Client: The target is the transcription regulator PadR N-terminal domain-containing protein from Ferroacidibacillus organovorans.

Target sequence: MQIDFGGLIILEGQMVKGFIDGILLSILSERESYGYDMMKTVQERTDRQLEIKEGTLYPALRRLEAEGFIVGKWATHEQGARRRYYHITQNGKNELQRMKASWSKNYRIINTFLKEDYSL

Starting minibinder: QSREERRRDAKHDFRGALYYLRVEAEAAGETDPGAILARALRDLLRETAQVPYTAEQQEVFLEVLREQ

Computed backbone of the complex, before any changes:
Amino acid sequence: MQIDFGGLIILEGQMVKGFIDGILLSILSERESYGYDMMKTVQERTDRQLEIKEGTLYPALRRLEAEGFIVGKWATHEQGARRRYYHITQNGKNELQRMKASWSKNYRIINTFLKEDYSL
Amino acid sequence: QSREERRRDAKHDFRGALYYLRVEAEAAGETDPGAILARALRDLLRETAQVPYTAEQQEVFLEVLREQ
């Protein structure tokens, strides 16, 4: 299955899945949210450098729900159709912390060999 | 909230709900695109049966269906 994410997803599909999961858990650790709100949040926080489309977003949410990291519930918003709201679970918070630690370790290892000037 | 903003938000809400249910249909083993959509629509209507749509919401829903 290919997911349109500006080429990066195609070349490194498994790595991109891991990043998307962490991004969604990070948003949900701050507040409960729904799909469209999470897509907007990603665009806004990355200054529109990153766009997560429905085809990437909803499979990730389903995966996180199936693993017990989030819980989804249907709700009706007065001004819209039914929304599926998600809430992070304690297992999801634990997984987010594991992902953050893993990212920090990997970043240190990579920087040992691929140091950059911090010009920007 | 303006009327255009309400309609845009409702459109994305319908899209998101339908997309979620299509992913569920795929996970349940449906492989035919028509069957996936039919199951997702059935499930969406079941999920919304408890709260009637307004006329504006019905119009937006039809717009989303035409996209499919």
């Amino acid at each position: 299955m290919q997911i349109d994410f500006g080429g990066l997803i195609i070349l490194e599909g498994q790595m991109v899945k891991g990043f998307i999961d962490g991004i969604l858990l990070s948003i949900l650790s701050e507040r409960e949210s729904y799909g469209y709100d999470m897509m907007k949040t990603v665009q806004e926080r990355t200054d529109r450098q990153l766009e997560i489309k429905e085809g990437t977003l909803y499979p990730a949410l389903r995966r996180l729900e199936a693993e017990g990291f989030i819980v989804g519930k249907w709700a009706t918003h007065e001004q819209g159709a039914r929304r599926r709201y998600y809430h992070i679970t304690q297992n999801g918070k634990n997984e987010l912390q594991r992902m953050k630690a893993s990212w920090s370790k990997n970043y240190r290892i990579i920087n040992t060999f691929l140091k950059e000037d911090y010009s920007l | 909230q303006s009327r255009e903003e309400r309609r845009r938000d409702a459109k994305h809400d319908f899209r998101g709900a339908l997309y979620y249910l299509r992913v569920e249909a795929e996970a349940a083993g449906e492989t035919d695109p028509g069957a996936i959509l039919a199951r997702a629509l059935r499930d969406l209507l079941r999920e919304t049966a408890q709260v009637p749509y307004t006329a504006e919401q019905q119009e937006v829903f039809l717009e989303v269906l035409r996209e499919q």

Consultant: Every structure and every change in binding discussed here is predicted rather than measured.

Client: The first trial makes Asp9Glu and Leu21Phe in the binder's first helix. Asp9 grazes target Tyr36 and Arg83, and Leu21 rests on target Trp74. Would binding be unaffected?

Consultant: No, it is predicted to rise. Glu9 forms a salt bridge with target Arg83, plausibly thanks to its extra reach, and Phe21 stays on Trp74, although binder Tyr20 loses its hydrogen bonds. Either mutation could be responsible. This becomes the template, the best design so far, on which new mutations are made.

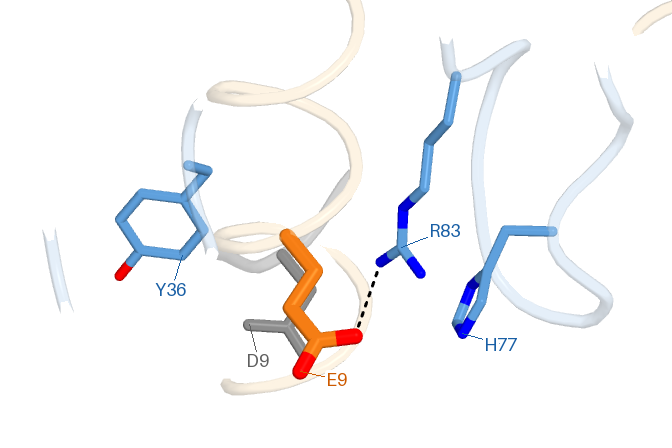
Asp9Glu near target Tyr36 and Arg83, with the old side chain gray, the new one orange and target residues blue. Throughout, dashed lines are the polar contacts of just the one model drawn; only those that persist from model to model count as bonds in the text.

Client: In the same helix, Phe14 touches target Ala81 and Glu24 pairs with target Arg62. Does a variant with Phe14His and Glu24Ser bind more tightly or more loosely?

Consultant: Far more loosely, by prediction, so the template stands. No reliable bound arrangement emerges. Giving up a hydrophobic contact and a charge pair together may be too costly.

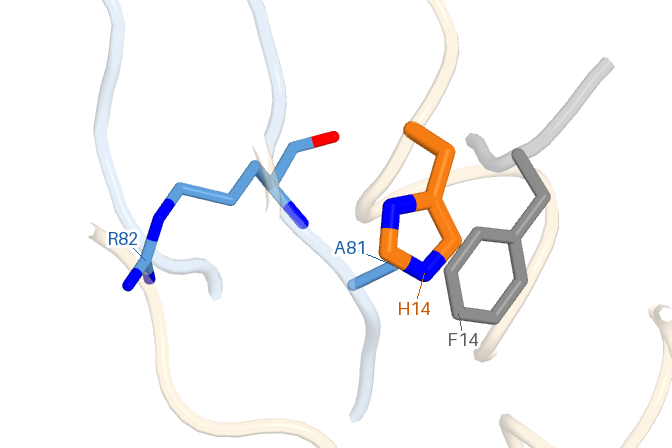
Phe14His laid onto the earlier design's pose, beside target Ala81 and Arg82.

Client: How would you characterise the impact of Tyr20Asn and Val51Ile? Tyr20, in helix 1, lies against target Trp74 and Arg84, and Val51, in a loop, against target Arg82.

Consultant: The modelled bound state is greatly destabilised, and neither mutation is kept. The binder cannot be placed with confidence. I suspect asparagine is too small to replace the aromatic ring, though the loop change may contribute.

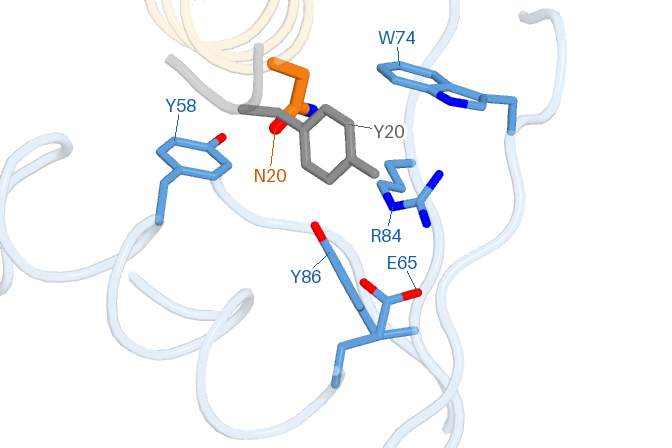
Tyr20Asn with target Glu65, Trp74 and Arg84.

Client: In helix 1, Asp13 touches target Ala81 and forms a salt bridge with Arg83, while Gly16 skims target Tyr58. Would Asp13Ala with Gly16Gln leave binding unchanged?

Consultant: No, predicted binding drops, and the template stays. Gln16 meets Tyr58 and hydrogen-bonds to target Tyr86, but Ala13 hardly reaches the target. The gains apparently fail to repay the lost salt bridge, or the added bulk is unwelcome.

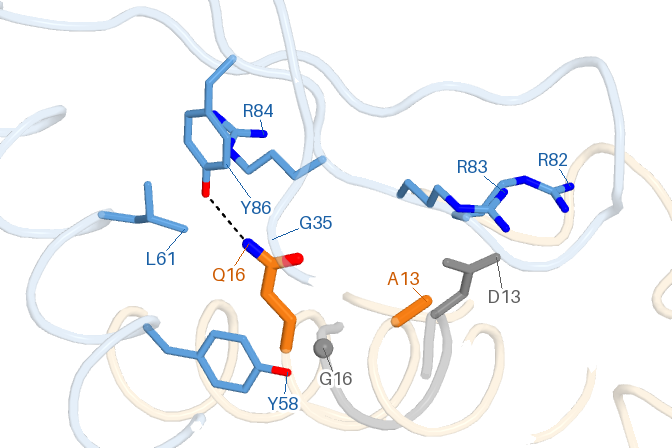
Asp13Ala and Gly16Gln among target Tyr58, Arg83 and Tyr86.

Client: Ala10 in helix 1 brushes target Ala81, and Gln57 in helix 3 brushes target Gln79, Gly80 and Ala81. Is binding tighter or looser with Ala10Leu and Gln57Glu?

Consultant: Tighter in the prediction, and both enter the template. Glu57 forms a salt bridge with target Arg82, while Leu10 finds no lasting contact. The new charge pair is the likelier explanation, but the pose also shifts, adding hydrogen bonds from binder Glu9 to target Tyr34 and from the binder's His12 backbone to target Tyr58.

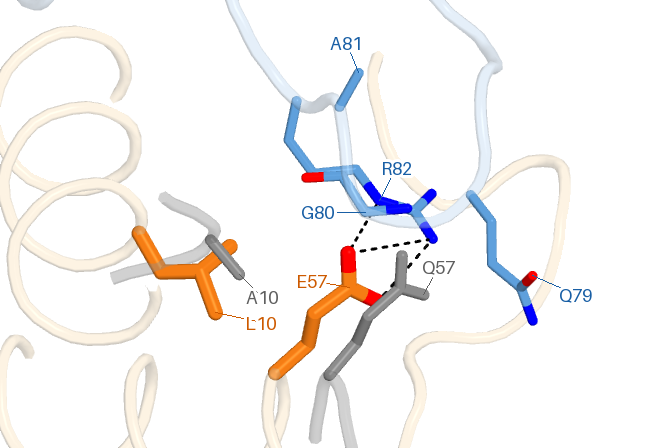
Gln57Glu and Ala10Leu beside target Gln79, Gly80, Ala81 and Arg82.

Client: What do Arg8Leu and Glu57Thr do to the bound state? Arg8, in helix 1, only grazes target Tyr36, and Glu57 has that salt bridge.

Consultant: They are predicted to destabilise it, so both are dropped. Leu8 remains marginal, Thr57 has no steady partner, and the pose moves. This supports the idea that an acid opposite target Arg82 helps.

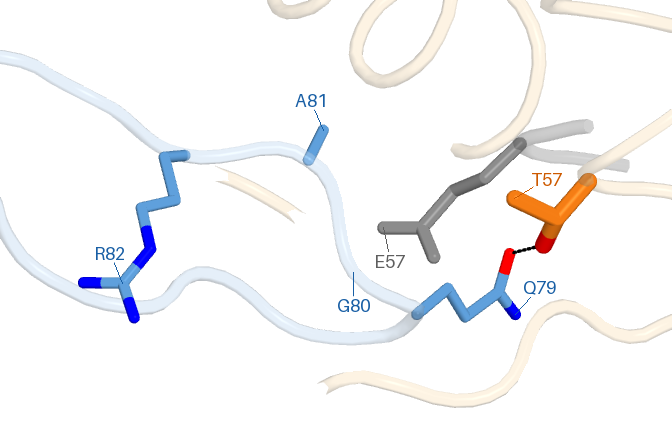
Glu57Thr near target Gln79, Ala81 and Arg82.

Client: Val23, in helix 1, leans on target Arg62, while Ala55, in helix 3, has no stable contact. Is it true that Val23Ala and Ala55Pro would make no difference?

Consultant: No, computed binding rises, and the template takes both. Ala23 sits against target Pro59, binder Tyr19 settles on target Glu54 and Gly55, and binder Tyr20 regains its hydrogen bond to target Glu65. The smaller side chain may let the helix seat better. Pro55 makes no steady contact, but could stiffen the start of its helix.

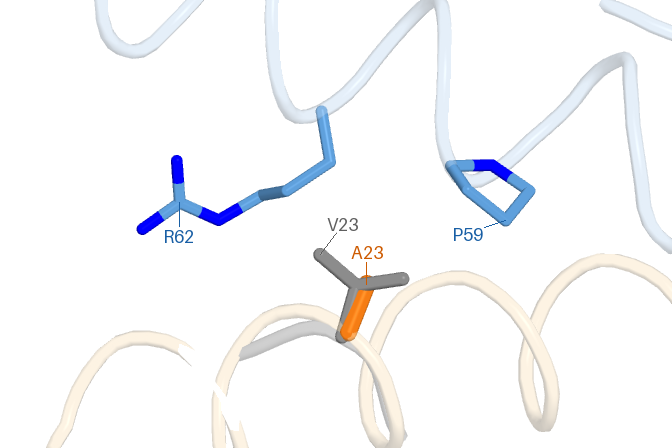
Val23Ala by target Pro59 and Arg62, with the old binder laid onto the new pose.

Client: Glu9 touches target Tyr36 and pairs with Arg83, and the backbone of loop residue Pro52 hydrogen-bonds to target Arg82. Do Glu9Lys and Pro52Glu tighten or loosen binding?

Consultant: They loosen it greatly in the model and are discarded. Lys9 still touches Tyr36, but a positive side chain cannot pair with arginine. Glu52 loses hold of Arg82, as does the backbone of binder Thr48, suggesting that proline helps shape this loop.

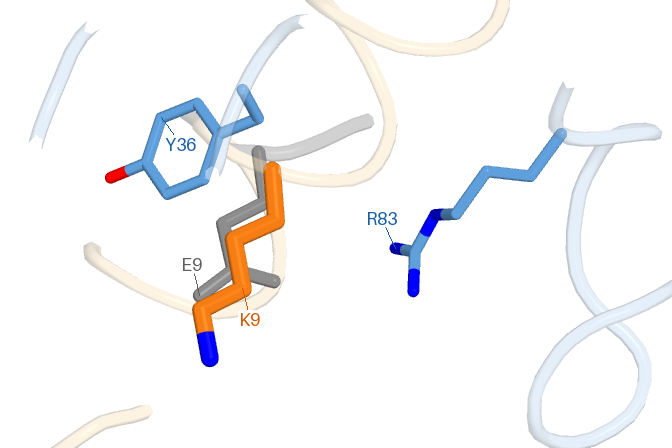
Glu9Lys with target Tyr36 and Arg83.

Client: How does the complex respond to Ala23Leu and Glu47Lys? Ala23 contacts target Pro59, and Glu47, in helix 2, contacts target Trp74.

Consultant: It is predicted to be much less stable, so the template holds. Leu23 reaches target Tyr58, Pro59 and Arg62, and Lys47 stays on Trp74, but binder His12 loses contacts with target Glu54 and Tyr58. Bulk at 23 may prop the helix away, though the charge reversal could also matter.

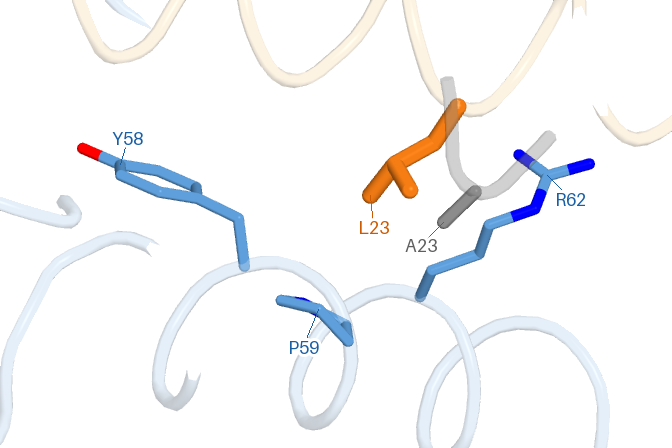
Ala23Leu against target Tyr58, Pro59 and Arg62.

Client: Thr48, in helix 2, rests on target Trp74 and Arg82, and both it and Val51 make backbone hydrogen bonds to that arginine. Would binding be indifferent to Thr48Glu and Val51Asn?

Consultant: No, it is expected to fall, and neither is retained. Glu48 scarcely meets Arg82, and Asn51 lies against target His77 instead. Losing the backbone bonds probably hurts, and an acid near an arginine does not guarantee a salt bridge.

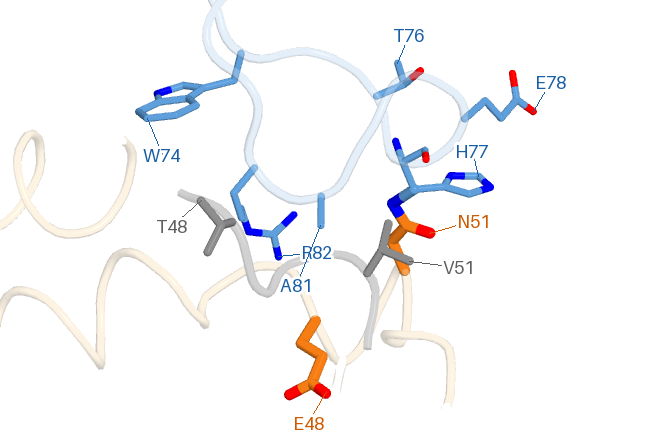
Val51Asn and Thr48Glu near target Trp74, His77 and Arg82.

Client: In helix 1, Arg15 forms a salt bridge with target Glu54, and Glu24 touches target Arg62. With Arg15Tyr and Glu24Pro, is the grip tighter or looser than the template's?

Consultant: Much looser, the prediction says, so both are set aside. Tyr15 contacts target Glu54 and Tyr58 without the charge pairing. Pro24 still touches Arg62, but proline lacks the backbone hydrogen that a helix normally uses and may distort it.

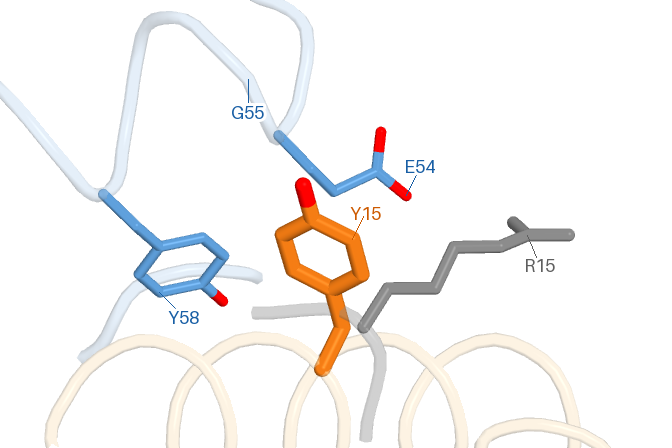
Arg15Tyr beside target Glu54, Gly55 and Tyr58.

Client: Tyr19, in helix 1, covers target Glu54 and Gly55, and Glu47 lies on target Trp74. What is the impact of Tyr19Phe and Glu47Tyr?

Consultant: The computed bound state is strongly destabilised, leaving the template as it is. Phe19 moves to target Tyr58, Pro59 and Arg62, Tyr47 remains on Trp74, and binder Tyr20 loses its bond to target Glu65. Without its hydroxyl, ring 19 may prefer a position that disturbs its neighbours, but its effect is not isolated.

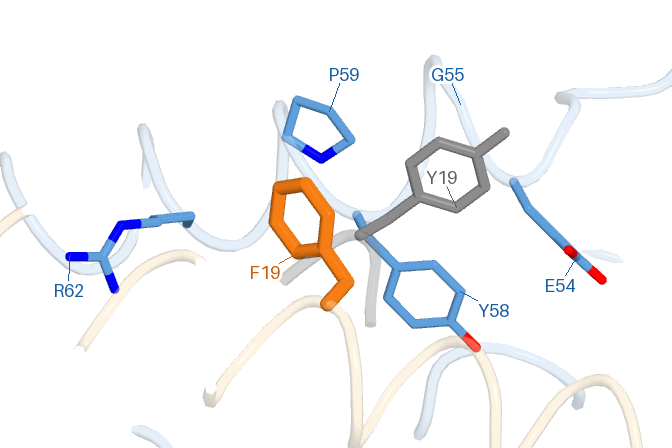
Tyr19Phe among target Glu54, Gly55, Tyr58, Pro59 and Arg62.

Client: Would Glu47Gln and Val51Gly leave binding as it is? They replace that same contact with target Trp74 and a residue whose backbone bonds to target Arg82.

Consultant: No, modelled binding drops, and neither carries forward. Gln47 keeps the Trp74 contact, while Gly51 has no lasting partner. Glycine may make the loop too flexible, and the lost negative charge may matter near this arginine-rich surface.

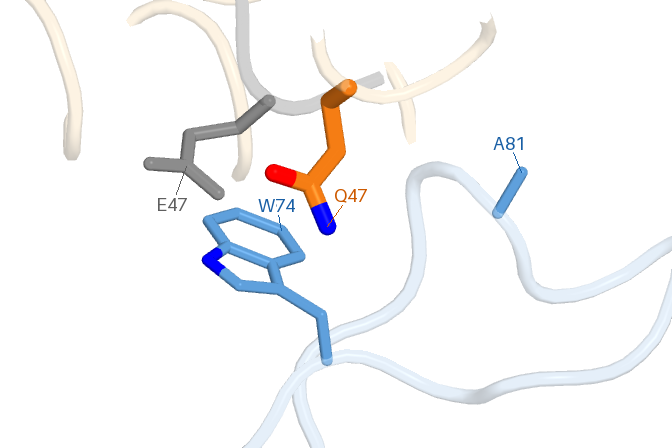
Glu47Gln with target Trp74 and Ala81.

Client: Tyr20 now lies against target Arg62, Trp74 and Arg84, hydrogen-bonding to Glu65 and Arg84. Thr48 holds target Trp74 and Arg82. Is a variant with Tyr20Phe and Thr48Arg tighter or looser?

Consultant: Looser, as predicted, so the template remains. Phe20 keeps Trp74 and Arg84 but has no hydroxyl for the hydrogen bonds, and Arg48 merely skims target Ala81. Either loss could explain the decline.

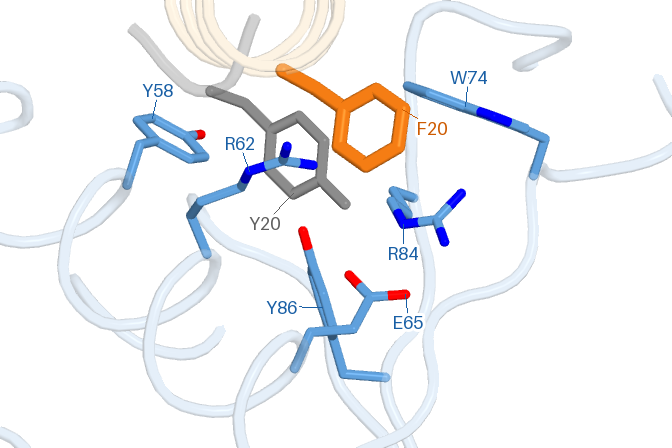
Tyr20Phe among target Arg62, Glu65, Trp74 and Arg84.

Client: How would you describe the effect of Glu9Gln and Phe21Tyr? Glu9 touches target Tyr36 and pairs with Arg83, and Phe21 sits on target Trp74.

Consultant: The predicted complex is destabilised, and both are left behind. Gln9 keeps Tyr36 but trades the salt bridge for a hydrogen bond. Tyr21 adds a hydrogen bond to Trp74, while binder Tyr20 loses its own to target Arg84. As with lysine, the missing negative charge at 9 is a plausible cause.

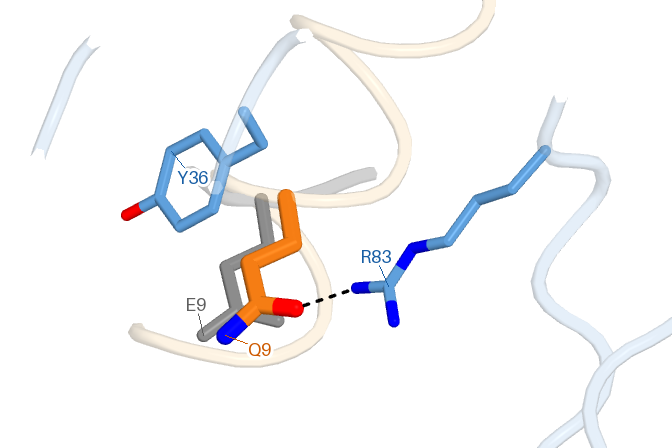
Glu9Gln beside target Tyr36 and Arg83.

Client: Ala17, in helix 1, touches target Trp74, next to Tyr20's network with target Arg62, Glu65 and Arg84. Is binding unaffected by Ala17Val and Tyr20Arg?

Consultant: No, it is predicted to fall sharply, and the template is kept. The pose shifts, with Val17 on Arg84. Arg20 forms a salt bridge with Glu65 but also sits near the positive Arg84, so repulsion may offset that gain.

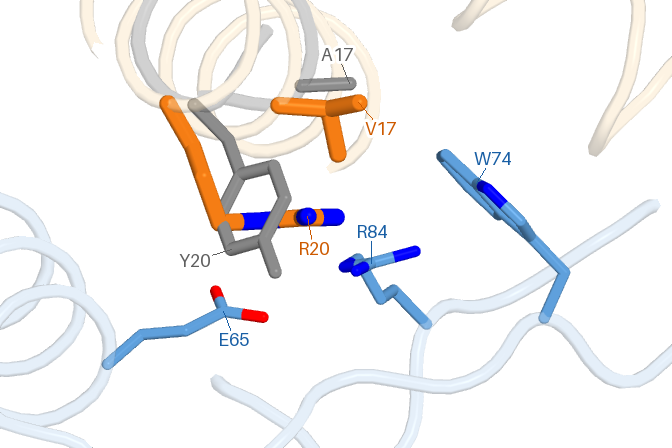
Tyr20Arg and Ala17Val by target Glu65, Trp74 and Arg84, with the old binder laid onto the new pose.

Client: Gly16 lightly brushes target Glu54 and Tyr58, and Ala17 meets target Trp74. Do Gly16Arg and Ala17Met give a tighter or looser binder?

Consultant: A far looser one, by computation, and it is not adopted. There is no trustworthy pose to read contacts from. Two long side chains may simply not fit where the helix approaches the target.

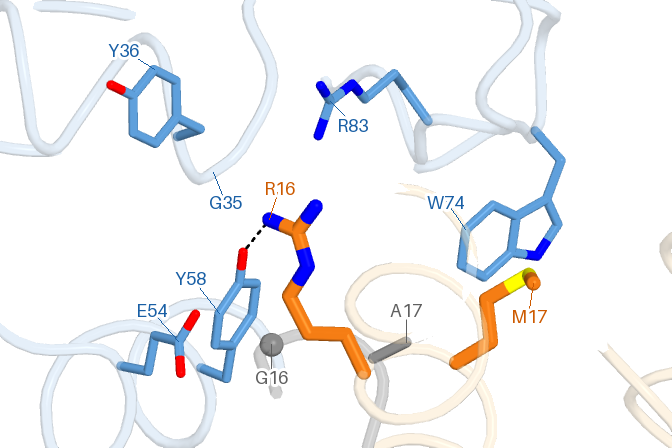
Gly16Arg and Ala17Met near target Glu54, Tyr58 and Trp74.

Client: What happens to the bound state with Arg15Gln and Ala17Leu, given Arg15's salt bridge to target Glu54 and Ala17's contact with target Trp74?

Consultant: It is heavily destabilised in the model, so neither is kept. Gln15 hardly reaches Glu54. Leu17 stays on Trp74, but the pose shifts and binder His12 lets go of target Tyr58. Both the lost charge and crowding at 17 would fit the earlier trials.

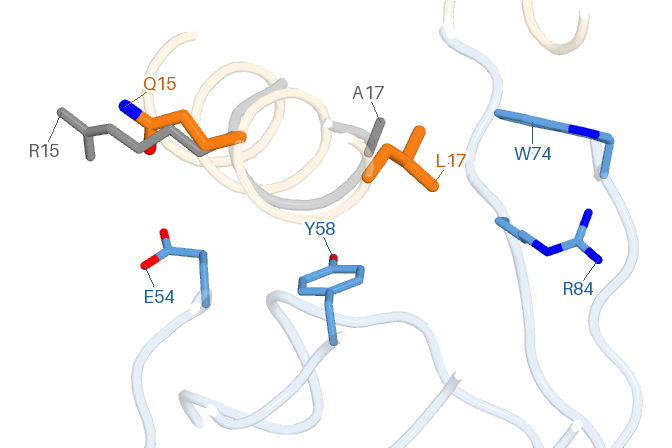
Ala17Leu and Arg15Gln with target Glu54, Tyr58, Trp74 and Arg84.

Client: Which design is best overall?

Consultant: The template carrying Asp9Glu, Ala10Leu, Leu21Phe, Val23Ala, Ala55Pro and Gln57Glu. It is predicted to bind far better than the starting design, with a confidently modelled interface.

Its sequence: QSREERRRELKHDFRGALYYFRAEAEAAGETDPGAILARALRDLLRETAQVPYTPEEQEVFLEVLREQ

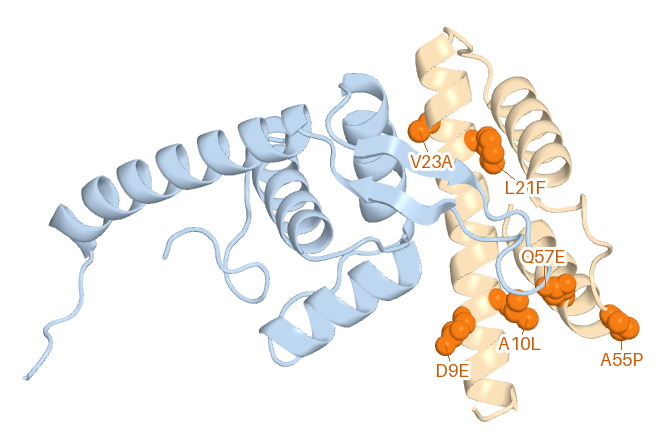
The final complex, with the target pale blue, the binder pale orange and side chains that differ from the start as orange spheres.

Client: So what does this target want from a binder?

Consultant: The predictions favor a first helix that matches the target's charges: Glu9 and Asp13 for target Arg83, and Arg15 for target Glu54. Rings supply much of the packing. Binder His12 sits among target Tyr36, Met39, Glu54 and Tyr58, binder Tyr19 covers target Glu54 and Gly55, and binder Tyr20 and Phe21 meet target Trp74, with Tyr20 also hydrogen-bonding to target Glu65 and Arg84. Binder Glu24 rests on target Arg62.

They also favor surrounding target Arg82 with binder Phe14, Tyr53, an acid at 57 and the backbone of Thr48, Val51 and Pro52, while binder Glu47 lies on target Trp74.

Because the mutations come in pairs, single-position preferences are inferences. Still, the predictions favor keeping binder positions 16, 17 and 23 small, and avoiding lost or reversed charges at the salt bridges, replacements for Tyr19 or Tyr20, proline at 24, and changes that loosen the loop's hold on target Arg82.